Scientist: Which surface of the target does this nanobody cover? The target is a morphogenetic protein from Vibrionaceae.

Its sequence is: MKETCFPFTKDMVNALLDGRKLVTRRPLVIPEGWELHDRKLSKITSSHPKKGKWGALIRRGVDTDFPQSDLIPAPCFIDDLVWVRETWGVVNHTFDENGNMVEWTPDRPARRVKEMKFGKGYYTGHAIYRADGEMRWCDDFEDEVSAWHPSIHMPRAASRTTLIVTDVRIERVQEITEEQAILEGMPTREEAQRMAVESGLGWYQNPVVWFKNLWDGLYNNWNKNPYVWAIEFKVVKKNISEVLEELKDAA

The starting nanobody is: ELQLVESGGGLVQAGGSLTVSCAASGDVFRRYTIGWSRQAPGKERELVAEIQPFGGLIYADTVKGRFTISRDNAKNTLYLQMNSLKPEDTAMYYCAARRYEGDSSYKHWGQGTQVTVSG

A model of the two together, with the target as the first chain:
Amino acid sequence: MKETCFPFTKDMVNALLDGRKLVTRRPLVIPEGWELHDRKLSKITSSHPKKGKWGALIRRGVDTDFPQSDLIPAPCFIDDLVWVRETWGVVNHTFDENGNMVEWTPDRPARRVKEMKFGKGYYTGHAIYRADGEMRWCDDFEDEVSAWHPSIHMPRAASRTTLIVTDVRIERVQEITEEQAILEGMPTREEAQRMAVESGLGWYQNPVVWFKNLWDGLYNNWNKNPYVWAIEFKVVKKNISEVLEELKDAA
Amino acid sequence: ELQLVESGGGLVQAGGSLTVSCAASGDVFRRYTIGWSRQAPGKERELVAEIQPFGGLIYADTVKGRFTISRDNAKNTLYLQMNSLKPEDTAMYYCAARRYEGDSSYKHWGQGTQVTVSG
């Protein structure tokens, strides 16, 4: 069992927390001149820099005197733990009507952090998440980005969500089924209606069309039908350290 | 226009305490990320602590557990309470402000107040 982390967008975090997202597709980039050997994940067991890793077996030069094989490691494997990274911030205090600092009592989902390392310093307070809504200021300041840290910078201690990997597959992106597209975190019918009104777009009636639009928004290569890692998981609404401690206690 | 004026520096014995203050002019003081940086002779300026508009606080590891930053929005004043002072804390202490969180450059600086820790 290994641990790693993935960043998720605000909408994907909400889909995780709502129980709508149980699979995520990530690009499998095959280097120029190489081809995928097959769709099975392979493990290198011989002497090799990538010994013991699971991944996609690739090959080149098959019809030459010098055939070669290599492995593209999977981002995770079955039973691995993935701690979720999302857009975050920390609140320590607020101000009373006289302008004095007072302790902030959370009025939104929050996770207490104590001396959490960040950059050359540390945070103490409550981690908060953009997925739960914007942080309100006393004026119409437009620097919401300036108040939030990007998901890629989220410390392990601030993560509130852990994924337990249950399956990893190699697929072409266009092979996604309607069922799998729904499990990618498709909005409910009510949410889809609201989003369409807000954006001026029509309804998303087909789950695969919804996922195609999501995919192209991130990678813009649906029409090339690239290979992907399809990663299935269970969602646990706890920090990865808590999950690890519970696994030890259950043994 | 944001103007920052530090005060409260001085000489203090090791293990002692001192509070430095930064008075700000301007109606939008609460919109800034504002903090303390320090510069010892021959060293680069380093961030000591900062307070963000949402009330986020960051402290440098070098002041862990010893310094407390606070601000009074009604008085437009930033404070740094320094306890358990060490000779290594000797520096010019600057109040600084920045508006855009994605731009880590502080744009507004005070003249500084000297803190000297002896013994």

Colleague: It covers a patch of strands and loops that offers aromatic side chains, exposed backbone and several acidic residues. The nanobody meets it mostly through CDR2 and the nearby framework. All structures and binding effects here are predicted by computer rather than measured in a laboratory. Numbering runs sequentially along each chain, not by an antibody scheme, and every substitution is in the binder. Each design is compared with its parent, the best design up to that point.

Scientist: What does G55F do in CDR2?

Colleague: It is computed to be neutral. The glycine uses its backbone to hydrogen-bond with target N92 and H93. Phenylalanine gives up those bonds and lies against target V91 and M135. Elsewhere, binder I51 reaches target M101, while binder Q52 loses its hydrogen bond to target Y123. The added nonpolar contact may roughly repay the lost bonds. The starting design remains the parent.

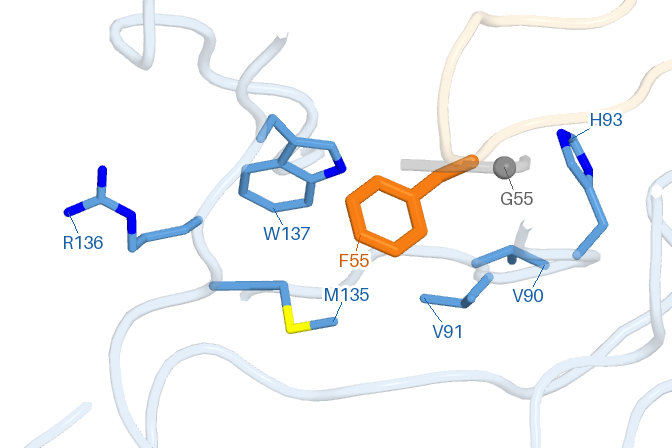
G55F is shown near target V91, H93 and M135, with the old side chain in gray, the new one in orange and target residues in blue. Only one of the repeated predictions is pictured each time, with dashes for its possible hydrogen bonds; a bond that most other predictions lack is treated as absent in the text.

Scientist: How about F54M+L57S in CDR2, together with R99D in CDR3?

Colleague: That combination is computed to be unfavorable, and the parent stays. Binder F54 normally sits against target M135, W137 and A147, and binder L57 against target N92 and H93, while binder R99 only grazes target F141 and D143. The variant cannot be placed reliably, so its contacts are unknown. Losing nonpolar surface could hurt, as could bringing an acid near an acidic loop.

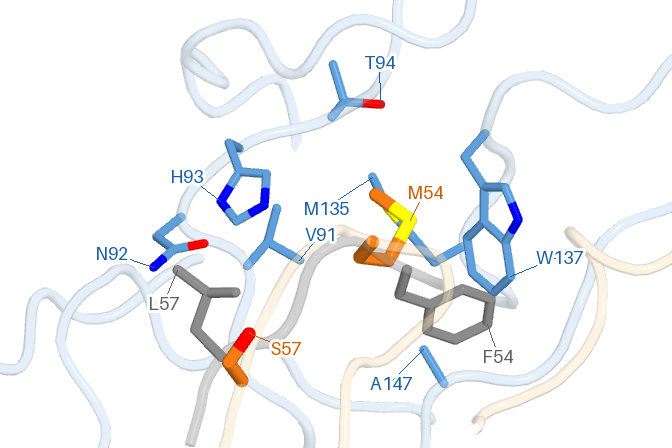
F54M+L57S is shown with target N92, H93, M135, W137 and A147.

Scientist: And F54Y+L57F+R99G, at the same positions?

Colleague: This too is computed to be unfavorable and is dropped. It adds a hydroxyl to the ring facing target M135 and W137, puts a bulkier group beside target N92 and H93, and removes a positive charge from CDR3. Again no dependable arrangement of the complex emerges, so the contacts cannot say which substitution matters.

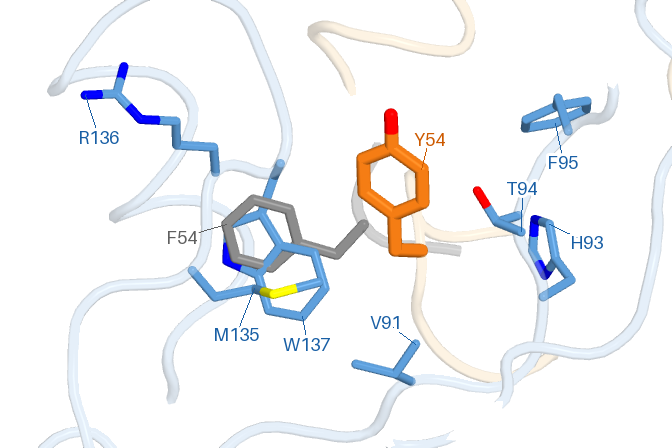
F54Y appears among target V91, H93, M135 and W137.

Scientist: What happens with Y59I+Y100D, in CDR2 and CDR3?

Colleague: The pair is computed to be favorable and gives the new parent. Like the tyrosine, binder I59 touches target Y122 and shares a backbone hydrogen bond with it, an interaction that needs no particular side chain. Binder Y100 rests on target S146, whereas D100 finds no consistent partner, and binder L57 loses touch with target H93. These contacts do not explain the gain, and neither substitution can take the credit alone.

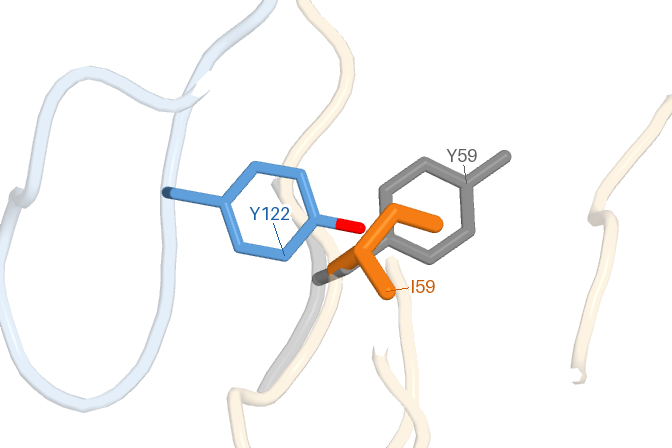
Y59I is shown beside target Y122.

Scientist: From that parent, how does F54L+L57G in CDR2 fare?

Colleague: It is computed to be strongly unfavorable and is not kept. In this parent, binder F54 contacts target W137 and E144, and binder L57 contacts target N92. The variant has no trustworthy placement. Both side chains shrink, and glycine also loosens the backbone, so poorer packing or a floppier CDR2 is plausible, though only as an inference.

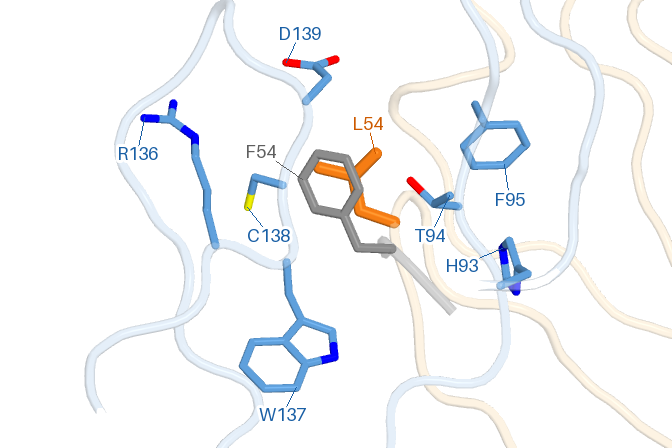
F54L is drawn with target H93, F95, W137 and C138.

Scientist: What about three CDR2 neighbors at once, F54R+G55W+G56Y?

Colleague: The computed effect is strongly unfavorable, so the parent stands. Binder G55 and G56 pair their backbones with target N92 and V90, respectively, next to where binder F54 meets target W137. The variant's own contacts are too uncertain to read. Phenylalanine alone is tolerated at binder position 55, so glycine is not indispensable there. Two large rings plus a new charge may be more than this closely fitted turn can accommodate.

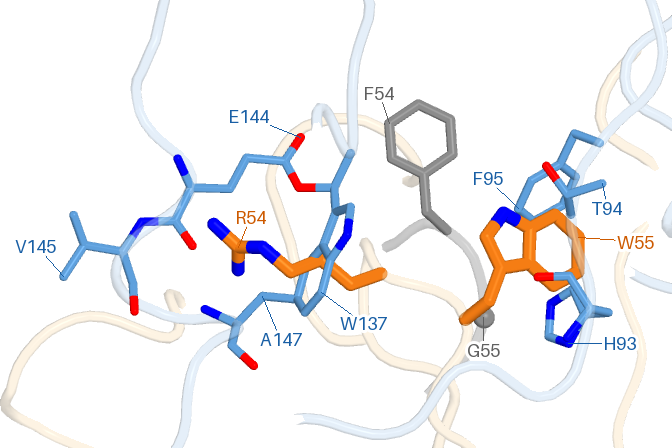
F54R+G55W is shown with the variant laid onto the parent's pose, near target H93, W137, E144 and A147.

Scientist: What does I58W do, farther along CDR2?

Colleague: It is computed to be strongly favorable and is carried forward. Isoleucine touches target G121 and Y123. Tryptophan spreads across target K120, G121, Y122 and Y123 and hydrogen-bonds to the backbone of target F118. Binder D61 also settles against target K120 and G121, although binder Q52 loses its hydrogen bond to target Y123. An indole offers both a broad flat face and an NH donor, which probably suits this stretch of aromatic residues and accessible backbone.

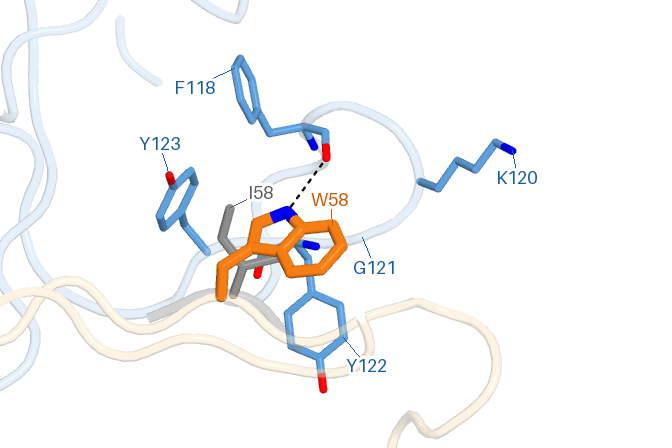
I58W is shown against target F118, K120, G121, Y122 and Y123.

Scientist: With that tryptophan in place, what comes of F54I+R99K, in CDR2 and CDR3?

Colleague: The result is computed to be neutral, and the parent is retained. Binder F54 here contacts target V91, W137 and A147, of which isoleucine keeps only W137. Binder K99 forms a salt bridge with target D143, where the arginine has no stable contact, and binder I51 gains target H93. The new contacts may offset the reduced packing, but the two substitutions cannot be separated.

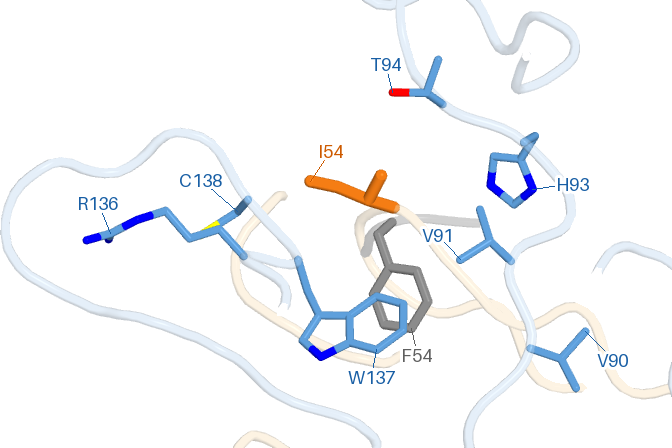
F54I appears with target V90, V91, H93 and W137.

Scientist: And D100G in CDR3?

Colleague: It is computed to make little difference, so the aspartate stays. In the current parent, binder D100 lies against target S146, while glycine merely brushes target V145. Binder R99 gains a salt bridge to target E142, and binder I51 contacts target H93. The aspartate side chain seems dispensable, perhaps because other contacts compensate.

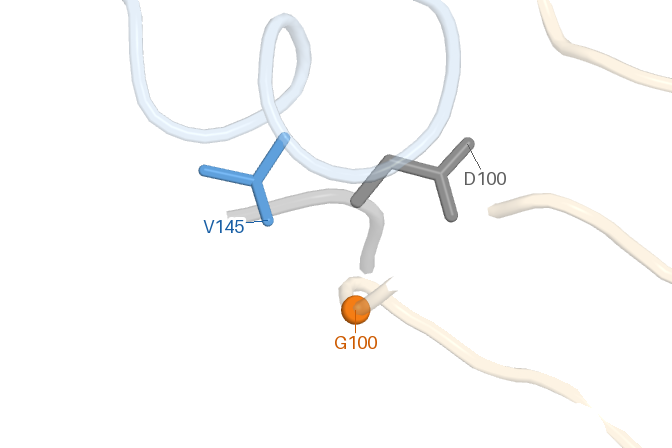
D100G is shown near target V145, with the old binder laid onto the new pose.

Scientist: How does Q52T+R98K+S105E turn out, with one substitution in CDR2 and two in CDR3?

Colleague: This set is computed to be favorable, and the design becomes the parent. Binder Q52 only skims target V90, Y123, A147 and H149, whereas the shorter threonine sits against A147. Neither CDR3 position holds a lasting contact before or after. Binder R31 gains a salt bridge to target D143, binder I51 meets target H93, and binder F54 trades target W137 for I128. Threonine may let CDR2 seat better, but indirect effects from CDR3 remain possible.

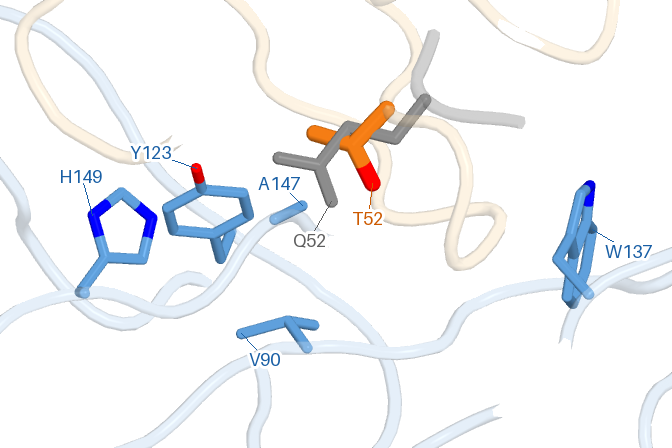
Q52T is drawn with target V90, Y123, W137, A147 and H149.

Scientist: What does R30F do over in CDR1?

Colleague: Its computed effect is neutral, and it is not adopted. The arginine hovers at the edge of target W137, C138, D139 and D140, without a salt bridge to either acid. Phenylalanine leans on target C138. That such different side chains fare alike suggests this peripheral position contributes little.

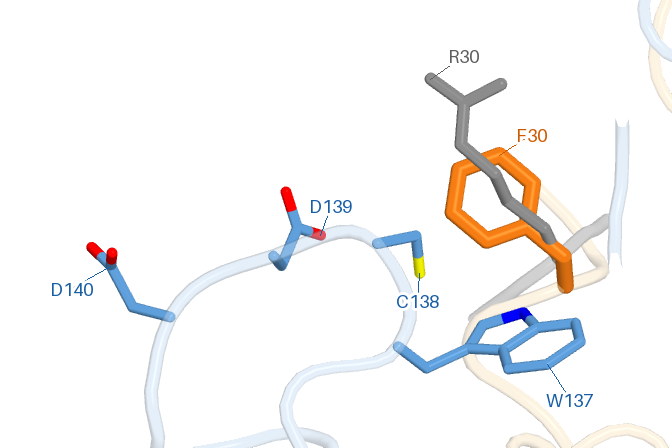
R30F is shown beside target W137, C138, D139 and D140.

Scientist: What if W58I restores the original CDR2 residue?

Colleague: The reversal is computed to be strongly unfavorable, so tryptophan remains. Isoleucine still touches target F118, G121 and Y123, but loses target K120 and Y122 and the hydrogen bond to the F118 backbone. Binder F54 also leaves target I128, and binder G56 loses its backbone bond to target V90. With large effects in both directions, the tryptophan appears to be an anchor that also steadies the rest of CDR2.

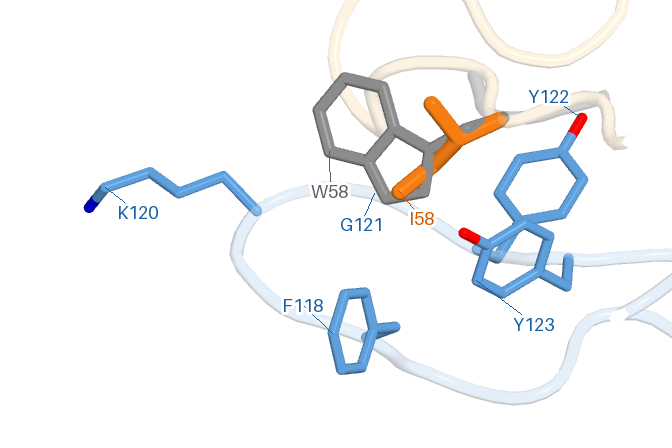
W58I appears against target F118, K120, G121, Y122 and Y123.

Scientist: And F54L+W58M, both in CDR2?

Colleague: Together they are computed to be strongly unfavorable and are discarded. Binder F54 now nestles among target I128, M135, S146, A147 and W148, and leucine retains just M135 and A147. Binder M58 reaches only target G121 and Y123 and cannot donate the indole's hydrogen bond. Binder D61 also stops packing against target K120. Losing the tryptophan could account for much of this, so the leucine's share is unclear.

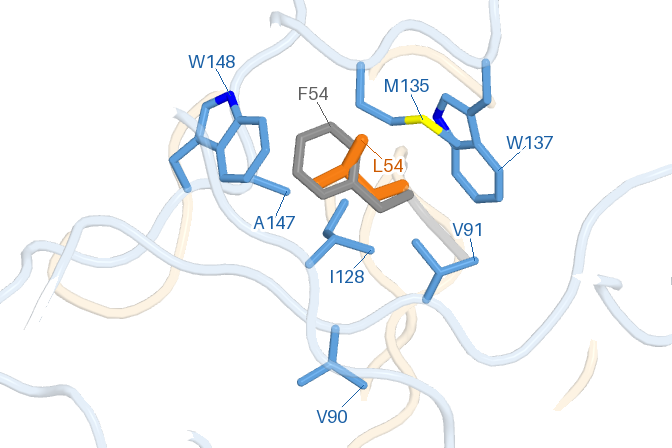
F54L is shown among target I128, M135, W137, A147 and W148.

Scientist: What is the effect of T52F in CDR2?

Colleague: It is computed to be unfavorable, leaving the parent unchanged. The ring contacts target Y123 in place of the threonine's partner, target A147. Binder F54 shifts from target W148 to W137, and the salt bridge between binder R31 and target D143 disappears. The extra bulk may displace neighboring residues at a cost that the new aromatic contact does not cover.

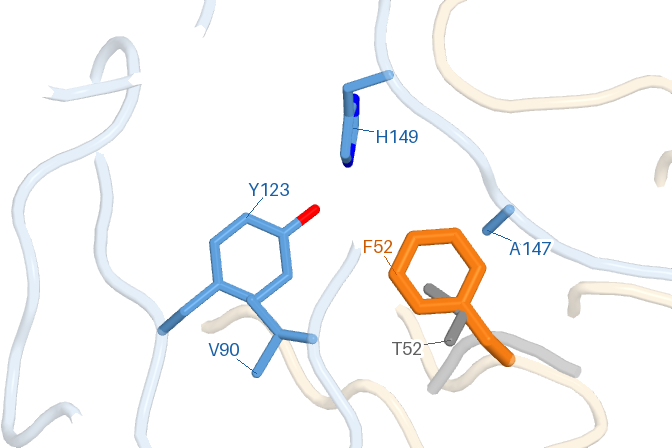
T52F is drawn with target V90, Y123, A147 and H149.

Scientist: How about T52L+F54Y+R99K, across CDR2 and CDR3?

Colleague: That design is computed to be unfavorable and is set aside. Binder L52 scarcely reaches target H93 and A147. Binder Y54 lies against target W137 and C138, away from the phenylalanine's site around target I128 and W148. Binder R99 has a salt bridge to target D143 in this parent, but lysine only grazes target V145, and binder R31 loses its bridge as well. Packing and charge pairing change together, so no single cause stands out.

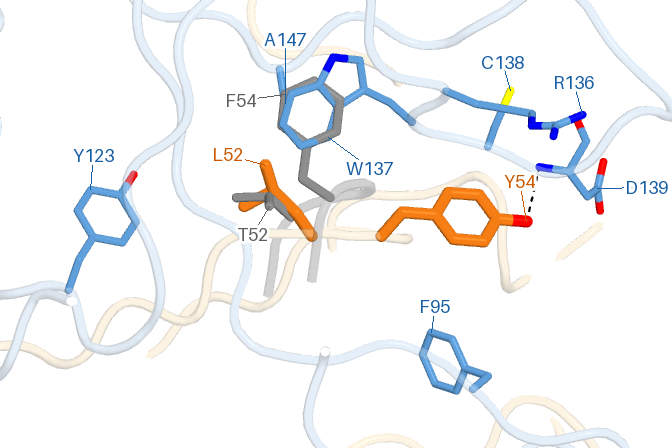
F54Y+T52L is shown with target Y123, W137, C138 and A147.

Scientist: And T52L by itself?

Colleague: Alone it is also computed to be unfavorable, so threonine stays. Leucine keeps the contact with target A147, yet binder F54 again exchanges target W148 for W137. The same shift accompanies T52F, which suggests that a larger residue at binder position 52 disturbs how its neighbor's ring sits.

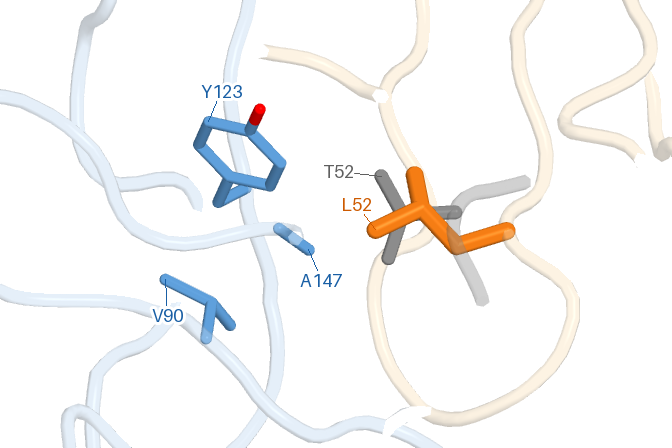
T52L appears beside target V90, Y123 and A147.

Scientist: Which design is best overall?

Colleague: It is the one carrying Q52T+I58W+Y59I+R98K+Y100D+S105E. Relative to the start it is computed to be strongly favorable, and its interface is predicted with confidence.

Its sequence is: ELQLVESGGGLVQAGGSLTVSCAASGDVFRRYTIGWSRQAPGKERELVAEITPFGGLWIADTVKGRFTISRDNAKNTLYLQMNSLKPEDTAMYYCAAKRDEGDSEYKHWGQGTQVTVSG

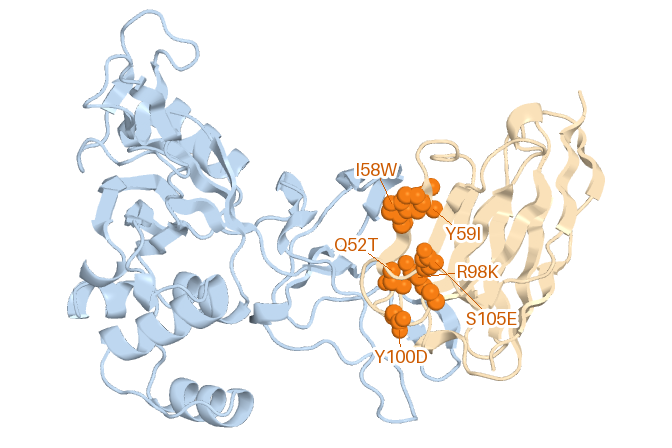
The whole final complex shows the target in pale blue and the binder in pale orange, with side chains that differ from the start as orange spheres.

Scientist: So what does this target want from a binder?

Colleague: The predictions favor an interface carried by CDR2. The clearest preference is tryptophan at binder position 58, covering target K120 through Y123 and hydrogen-bonding to the backbone of target F118. Binder position 52 does better with compact threonine, beside target A147, than with leucine or phenylalanine. Phenylalanine at binder position 54 fills the site around target I128, M135 and W148, although it is never changed alone, and isoleucine is tolerated alongside R99K. Binder G55, G56 and I59 supply backbone pairing with the target's strands and adjoining loop.

Around that core, the modeled complex matches charges: binder R31 and R99 with target D143, binder D61 with target K117, binder K64 with target E115, and binder E101 with target R130. Binder positions 30 and 100 appear more forgiving. The predictions argue against replacing the binder's W58 with an aliphatic side chain, enlarging its residue 52, shrinking its residues 54 and 57 together, or crowding its turn at 54 to 56 with several large side chains.